Interviewer: The target is an AHH domain-containing protein from Bacteroides: MDVFGLRGKESFPSWMKRRKGFERHHIIPYHLKDHPIIVESGININGATNMIFLPRYESNHPTKMTHRHFRIGNEHHSAYDKEIEIELYKLSMQARLEKWSPEMMRQKILQLQHKKRRQLNNRNSYKK

The starting minibinder is: MSEFDEKLKRYFSPEEFEIFKRMTEAYLGGDDEEFDAYLEHISTESIERFLEFFDEYMISEYERRRR

Folding the sequences together gives this model.
Amino acid sequence: MDVFGLRGKESFPSWMKRRKGFERHHIIPYHLKDHPIIVESGININGATNMIFLPRYESNHPTKMTHRHFRIGNEHHSAYDKEIEIELYKLSMQARLEKWSPEMMRQKILQLQHKKRRQLNNRNSYKK
Amino acid sequence: MSEFDEKLKRYFSPEEFEIFKRMTEAYLGGDDEEFDAYLEHISTESIERFLEFFDEYMISEYERRRR
């Protein structure tokens, strides 16, 4: 198995240039781009509503969560990713039960992205 | 008027400025319900431009303080 091939799947938008001391982070993980509610909502996984810079170390930003908090050895965002998957599952069930339009799905995904963005920007809030 | 408000005013129309100023205040105050209410009044394209601006500005302001 090609070890280096395992890291080549995630793609970042060209509009979001690299920044020293920071990593580009998908709020909804990139591997969920084809999740039915993401597709039906029309939200762009590489759009600005889903992208944020996270500092590599705490010294790079005073309040944001660090990117390394979401990596543990060979595990990428595993607890975070599961949280998002659960949230998307809940939204999908609600959308089905309440027969949401694509516009309503969009609004709910934007609300989820905003809530997570706020948590990622304030490490004290995230610990609660 | 803050430096952030002045930059926001330069990047956006007067109508967008008022909305994004209030959304920023709701964001900083932790009022998710108010923030979400404003989302209903703006296009996805406009919110994307705002969030690109917002994240970039917050990082750049921290970098200016380090100099």
């Amino acid at each position: 198995m090609d070890v280096f091939g395992l890291r080549g799947k995630e793609s970042f938008p060209s509009w979001m240039k690299r920044r020293k001391g920071f990593e580009r982070h998908h709020i909804i993980p990139y591997h969920l781009k084809d999740h039915p509610i993401i597709v039906e909502s029309g939200i762009n996984i590489n759009g600005a509503t889903n992208m944020i810079f996270l500092p590599r170390y705490e010294s790079n930003h005073p309040t944001k969560m660090t990117h390394r908090h979401f990596r543990i050895g060979n595990e990428h965002h595993s607890a975070y990713d599961k949280e998002i998957e659960i949230e998307l599952y809940k939204l999908s069930m609600q959308a089905r039960l309440e027969k949401w339009s694509p516009e309503m799905m969009r609004q709910k995904i934007l609300q989820l992205q905003h809530k997570k963005r706020r948590q990622l920007n304030n490490r004290n809030s995230y610990k609660k | 008027m803050s430096e952030f408000d002045e930059k926001l005013k330069r990047y956006f129309s007067p109508e967008e400025f008022e909305i994004f100023k209030r959304m920023t205040e709701a964001y900083l105050g932790g009022d998710d319900e108010e923030f979400d209410a404003y989302l209903e009044h703006i296009s996805t394209e406009s919110i994307e431009r705002f969030l690109e601006f917002f994240d970039e500005y917050m990082i750049s302001e921290y970098e200016r303080r380090r100099r």

Designer: Every structure and binding outcome here is predicted from a modeled interface, not measured.

Interviewer: What does L51A do in the binder's fourth helix?

Designer: Leu51 has no reliable contacts, since the starting design cannot be placed confidently on the target. The variant ranks lower. Its placement is also uncertain, so contacts cannot explain why.

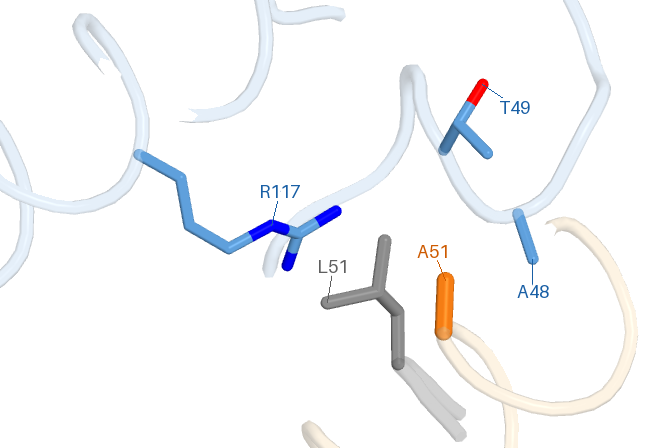
L51A near target Ala48, Thr49 and Arg117, with the old side chain gray, the new one orange and target residues blue. These views use one predicted model apiece and draw its polar contacts as dashes; the text goes by what most predictions agree on, which may be fewer bonds.

Interviewer: What about L39H in helix 3 with I59D in helix 4?

Designer: Neither original residue has a dependable partner. This pair scores below the start, again without a settled pose to interpret.

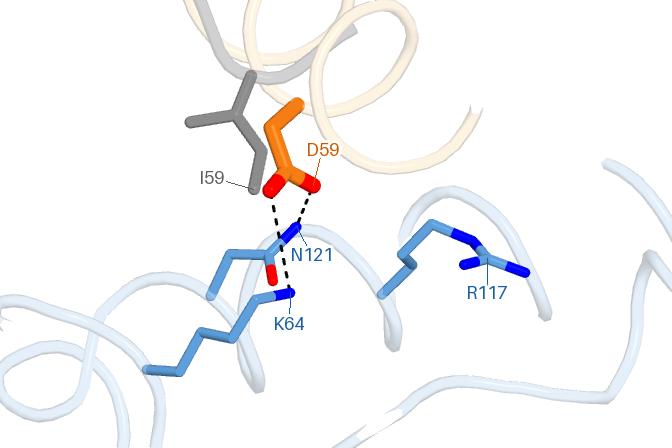
I59D near target Lys64, Arg117 and Asn121, with the old binder overlaid on the new pose.

Interviewer: And D36F with D55N?

Designer: These aspartates, in helices 3 and 4, also lack defined contacts. The variant is expected to be a far stronger binder and becomes the current lead. Phe36 rests against target Gln111, His114 and Lys115. Asn55 lies against target Phe53 and hydrogen-bonds to target Arg117 and the Met51 backbone. An amide can donate hydrogen bonds where aspartate cannot, which may help, but neither swap is isolated.

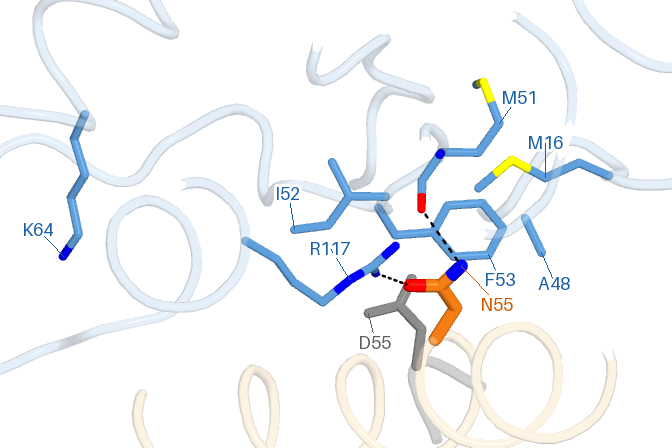
D55N among target Met51, Phe53 and Arg117.

Interviewer: Building on that, how do L51F and E56M fare?

Designer: Binder Leu51 sits against target Ala48, Thr49 and Arg117, while Glu56 forms a salt bridge with target Arg19. Together the swaps are predicted to be very harmful. Phe51 keeps those neighbors, but Met56 only grazes Arg19. The lost charge pair, the larger ring or both may outweigh contacts gained elsewhere.

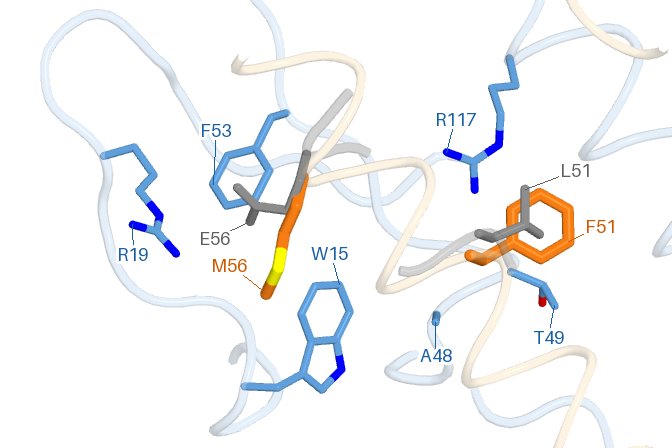
L51F and E56M near target Arg19, Ala48, Thr49 and Arg117.

Interviewer: What happens with F35L and E48L?

Designer: Phe35 in helix 3 leans on target His114, and Glu48 in helix 4 on target Ala48. The variant ranks far lower. Both leucines make only faint contact, and binder Tyr27 and Asp32 lose hydrogen bonds to target Asn121 and His114, respectively. Other contacts appear, suggesting an unfavorable rearrangement.

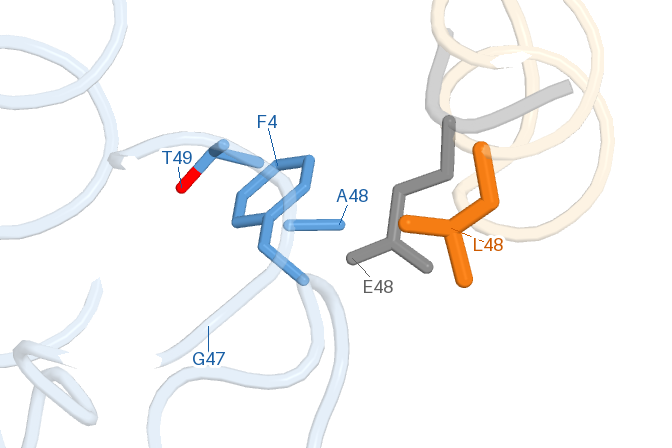
E48L beside target Phe4 and Ala48.

Interviewer: And E40A?

Designer: Glu40 in helix 3 just brushes target Gln107. The swap is predicted to be harmless, though it is not carried forward. Alanine brushes the same residue, so this side chain probably contributes little.

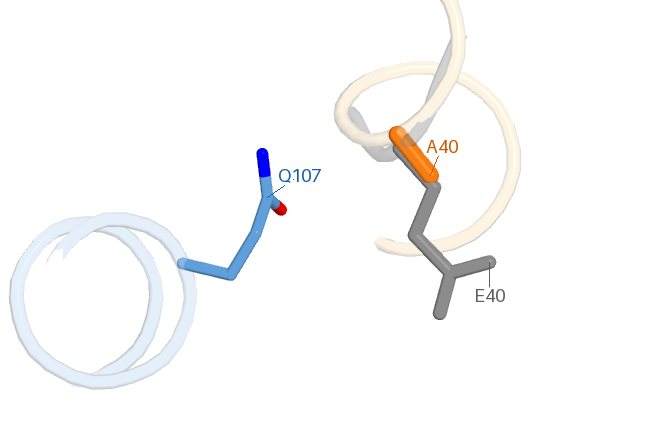
E40A beside target Gln107.

Interviewer: How about D32N with N55Y?

Designer: Asp32 in helix 3 hydrogen-bonds to target His114 and pairs with Arg118, while Asn55 links target Met51, Phe53 and Arg117. This variant scores far below the current lead and has no reliable pose. Removing the charge or crowding the asparagine's site could each be responsible.

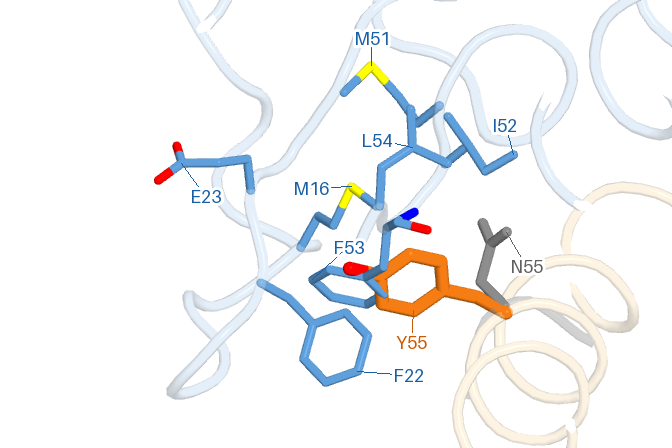
N55Y overlaid on the earlier pose, near target Met51, Ile52 and Phe53.

Interviewer: What do F36W and R66M do?

Designer: Phe36 contacts target Gln111, His114 and Lys115, and Arg66, near the binder's end, skims target Gly21, Pro55, Arg56 and Tyr57. A much weaker binder is expected. Its placement becomes uncertain, and I cannot separate the added bulk from the lost charge.

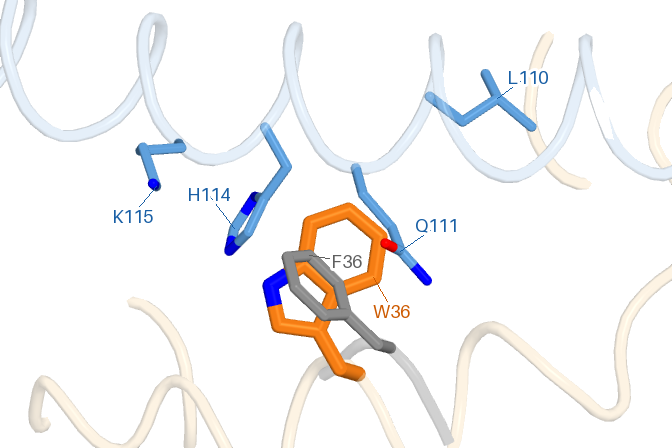
F36W near target Gln111, His114 and Lys115.

Interviewer: And E48Q with N55S?

Designer: Glu48 touches target Ala48, and Asn55 bonds to target Met51 and Arg117. The pair ranks much lower, with no dependable pose. Serine may be too short to span those partners, although the glutamine could also matter.

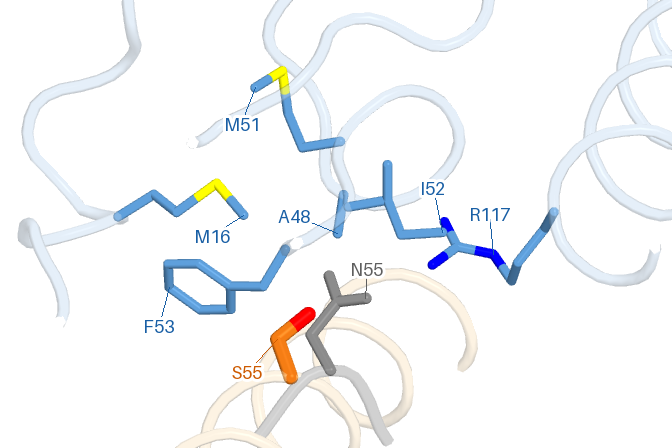
N55S overlaid on the earlier pose, near target Met51, Phe53 and Arg117.

Interviewer: What about Y62R alone?

Designer: Tyr62 in helix 4 nestles against target Phe22 and Pro55 and hydrogen-bonds to Asn121. Arginine is predicted to be very harmful. The binder no longer settles convincingly, perhaps because a flexible, charged chain cannot replace a ring on that nonpolar patch.

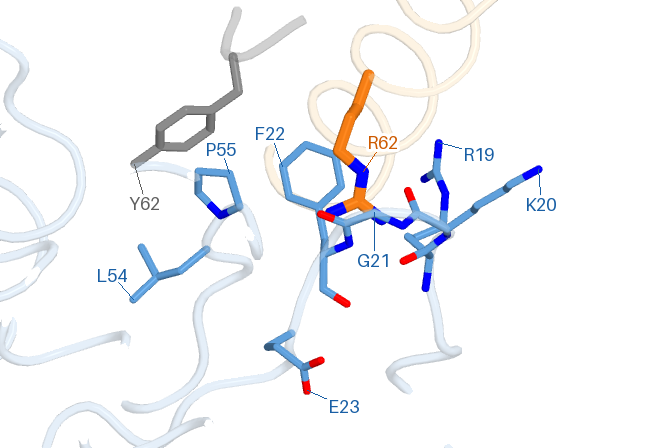
Y62R overlaid on the earlier pose, near target Phe22 and Pro55.

Interviewer: How does E52D fare?

Designer: Glu52 in helix 4 lies against target Trp15. The variant scores far below the current lead, and its pose is uncertain. The charge is unchanged, so shorter reach or aspartate's poorer fit in helices may be the cause.

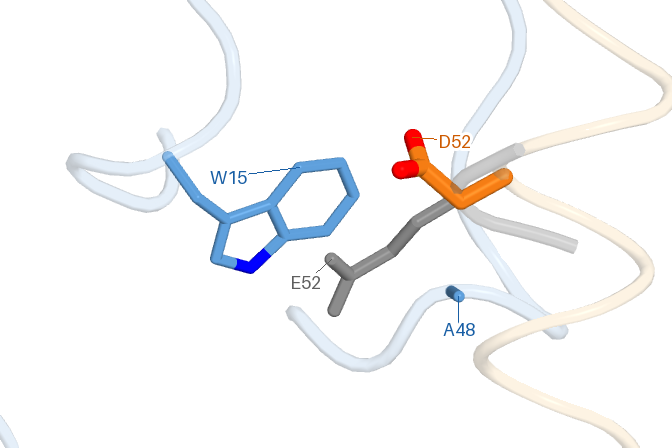
E52D near target Trp15 and Ala48.

Interviewer: And E48P?

Designer: This replaces the glutamate resting on target Ala48. It ranks far lower and loses any clear placement. Proline lacks a backbone amide hydrogen and may distort helix 4.

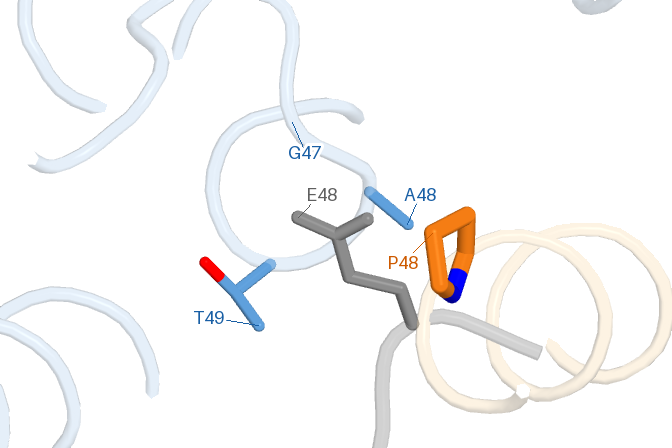
E48P beside target Gly47, Ala48 and Thr49.

Interviewer: What does F36N do?

Designer: It removes the ring lying on target Gln111, His114 and Lys115. The swap is predicted to be very helpful, and this becomes the current lead. Asn36 contacts only Gln111, while binder Asp32 gains packing against His114 and binder Glu63 loses it against target Phe22. A small neutral amide may suit this polar surface better, though the contacts do not fully explain so large a gain.

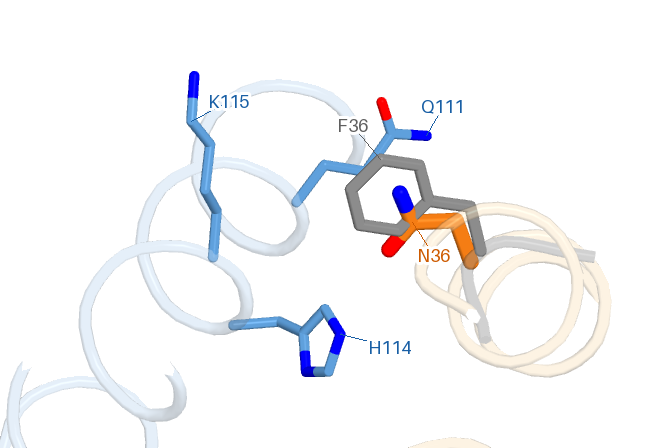
F36N near target Gln111, His114 and Lys115.

Interviewer: From there, what about E56D?

Designer: Glu56 pairs with target Arg19. With aspartate, the design is expected to be a weaker binder. The salt bridge survives, suggesting that length or helix preference matters alongside charge.

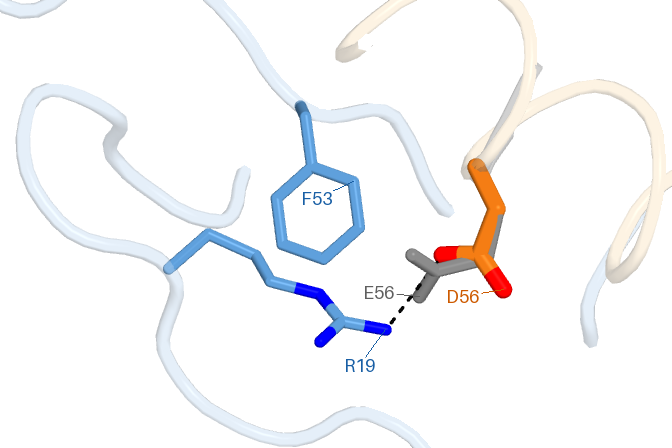
E56D near target Arg19 and Phe53.

Interviewer: And M58L?

Designer: Met58 in helix 4 rests on target Asn121. The variant ranks about level and is not kept. Leucine hardly reaches Asn121, binder Tyr62 loses its hydrogen bonds there, and binder Leu51 leaves target Arg117, so those contacts seem to have some slack.

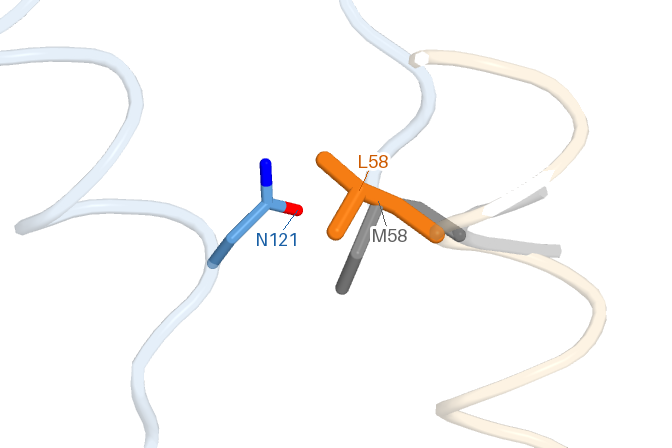
M58L beside target Asn121.

Interviewer: How does L51W do?

Designer: Leu51 meets target Ala48, Thr49 and Arg117. Tryptophan scores below it. The ring keeps those partners, and polar contacts form near the binder's end, but binder Met58 loses packing on target Asn121, as does Tyr62 on target Pro55. The bulk may shift the helix.

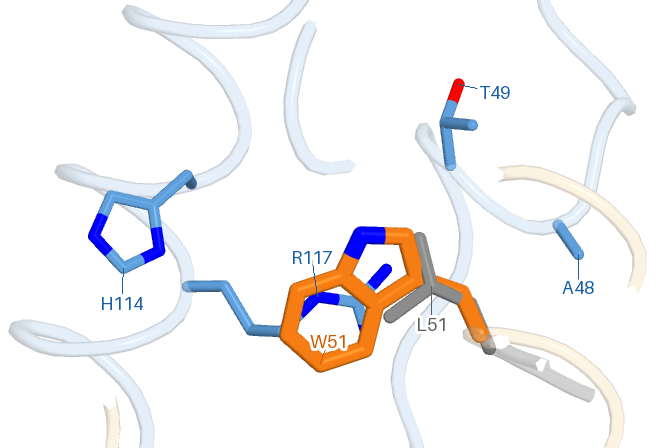
L51W among target Ala48, Thr49, His114 and Arg117.

Interviewer: What about F35E with L51F?

Designer: Phe35 leans on target His114, and Leu51 on target Ala48, Thr49 and Arg117. This combination ranks far lower. Both replacements keep their partners, Glu35 hydrogen-bonds to His114, and Phe51 reaches it too. However, binder Tyr27 and Asp32 lose their hold on that histidine, so the new contacts may displace better ones.

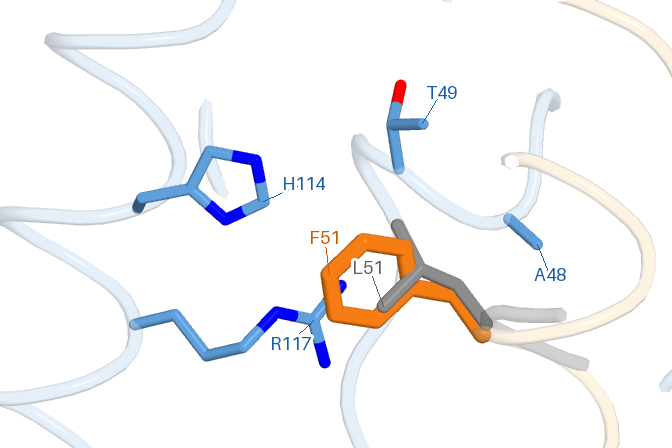
L51F among target Ala48, Thr49, His114 and Arg117.

Interviewer: And E40M with Y62M?

Designer: Glu40 grazes target Gln107, while Tyr62 engages target Phe22, Pro55 and Asn121. The prediction is a weaker binder. Met40 stays peripheral, and Met62 retains only Phe22, which binder Glu63 now also touches. Losing tyrosine seems the likelier cause, but the swaps are not separated.

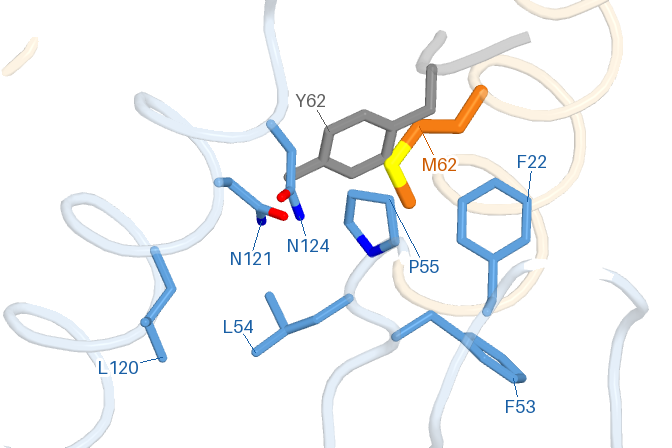
Y62M near target Phe22, Pro55 and Asn121.

Interviewer: What happens with E56K?

Designer: Glu56 makes the salt bridge to target Arg19. Lysine is predicted to be harmful. It only skims Arg19, and binder Leu51, Asn55 and Met58 each lose some packing. Placing like charges together probably contributes.

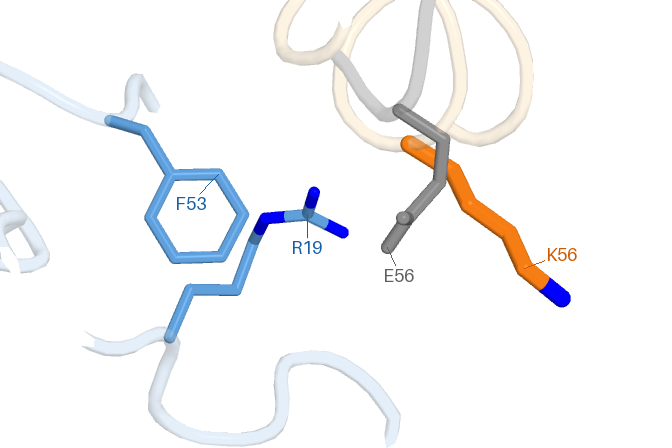
E56K near target Arg19 and Phe53.

Interviewer: Which design ranks highest overall?

Designer: The one carrying D36N and D55N relative to the start. It scores far above that design and has a confidently predicted interface: MSEFDEKLKRYFSPEEFEIFKRMTEAYLGGDDEEFNAYLEHISTESIERFLEFFNEYMISEYERRRR

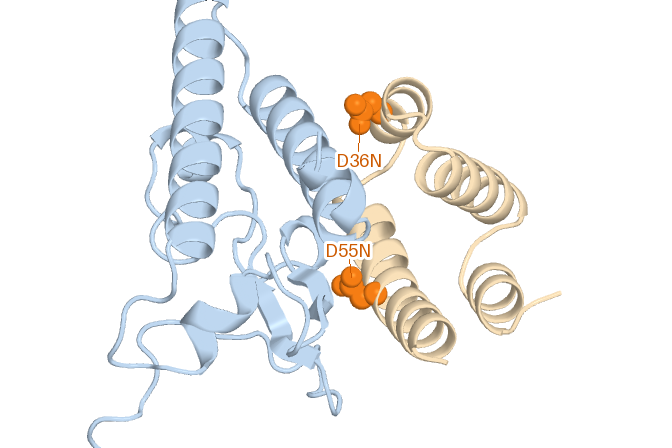
The final complex, with the target pale blue, the binder pale orange and side chains changed from the start as orange spheres.

Interviewer: So what does this target want from a binder?

Designer: Along binder helix 4, the predictions favor an amide at 55 to link the target's Met51 backbone and Arg117, and a medium-sized hydrophobic residue at 51. They prefer glutamates at 52 and 56, facing target Trp15 and Arg19. Binder Ile59 and the ring of Tyr62 together cover target Phe22, Phe53 and Pro55.

Around target His114 and Arg118, the favored arrangement uses the binder's aromatic Tyr27 and Phe35 and acidic Asp32, with a small neutral Asn36 against target Gln111. Binder positions 40 and 58 tolerate alanine and leucine, respectively.

The predictions argue against proline at 48, alanine or large rings at 51, shorter acids at 52 or 56, a positive charge at 56 and loss of the ring at 62. Replacing binder Asp32, Phe35 or Asn55 also looks risky, though that evidence comes only from paired swaps.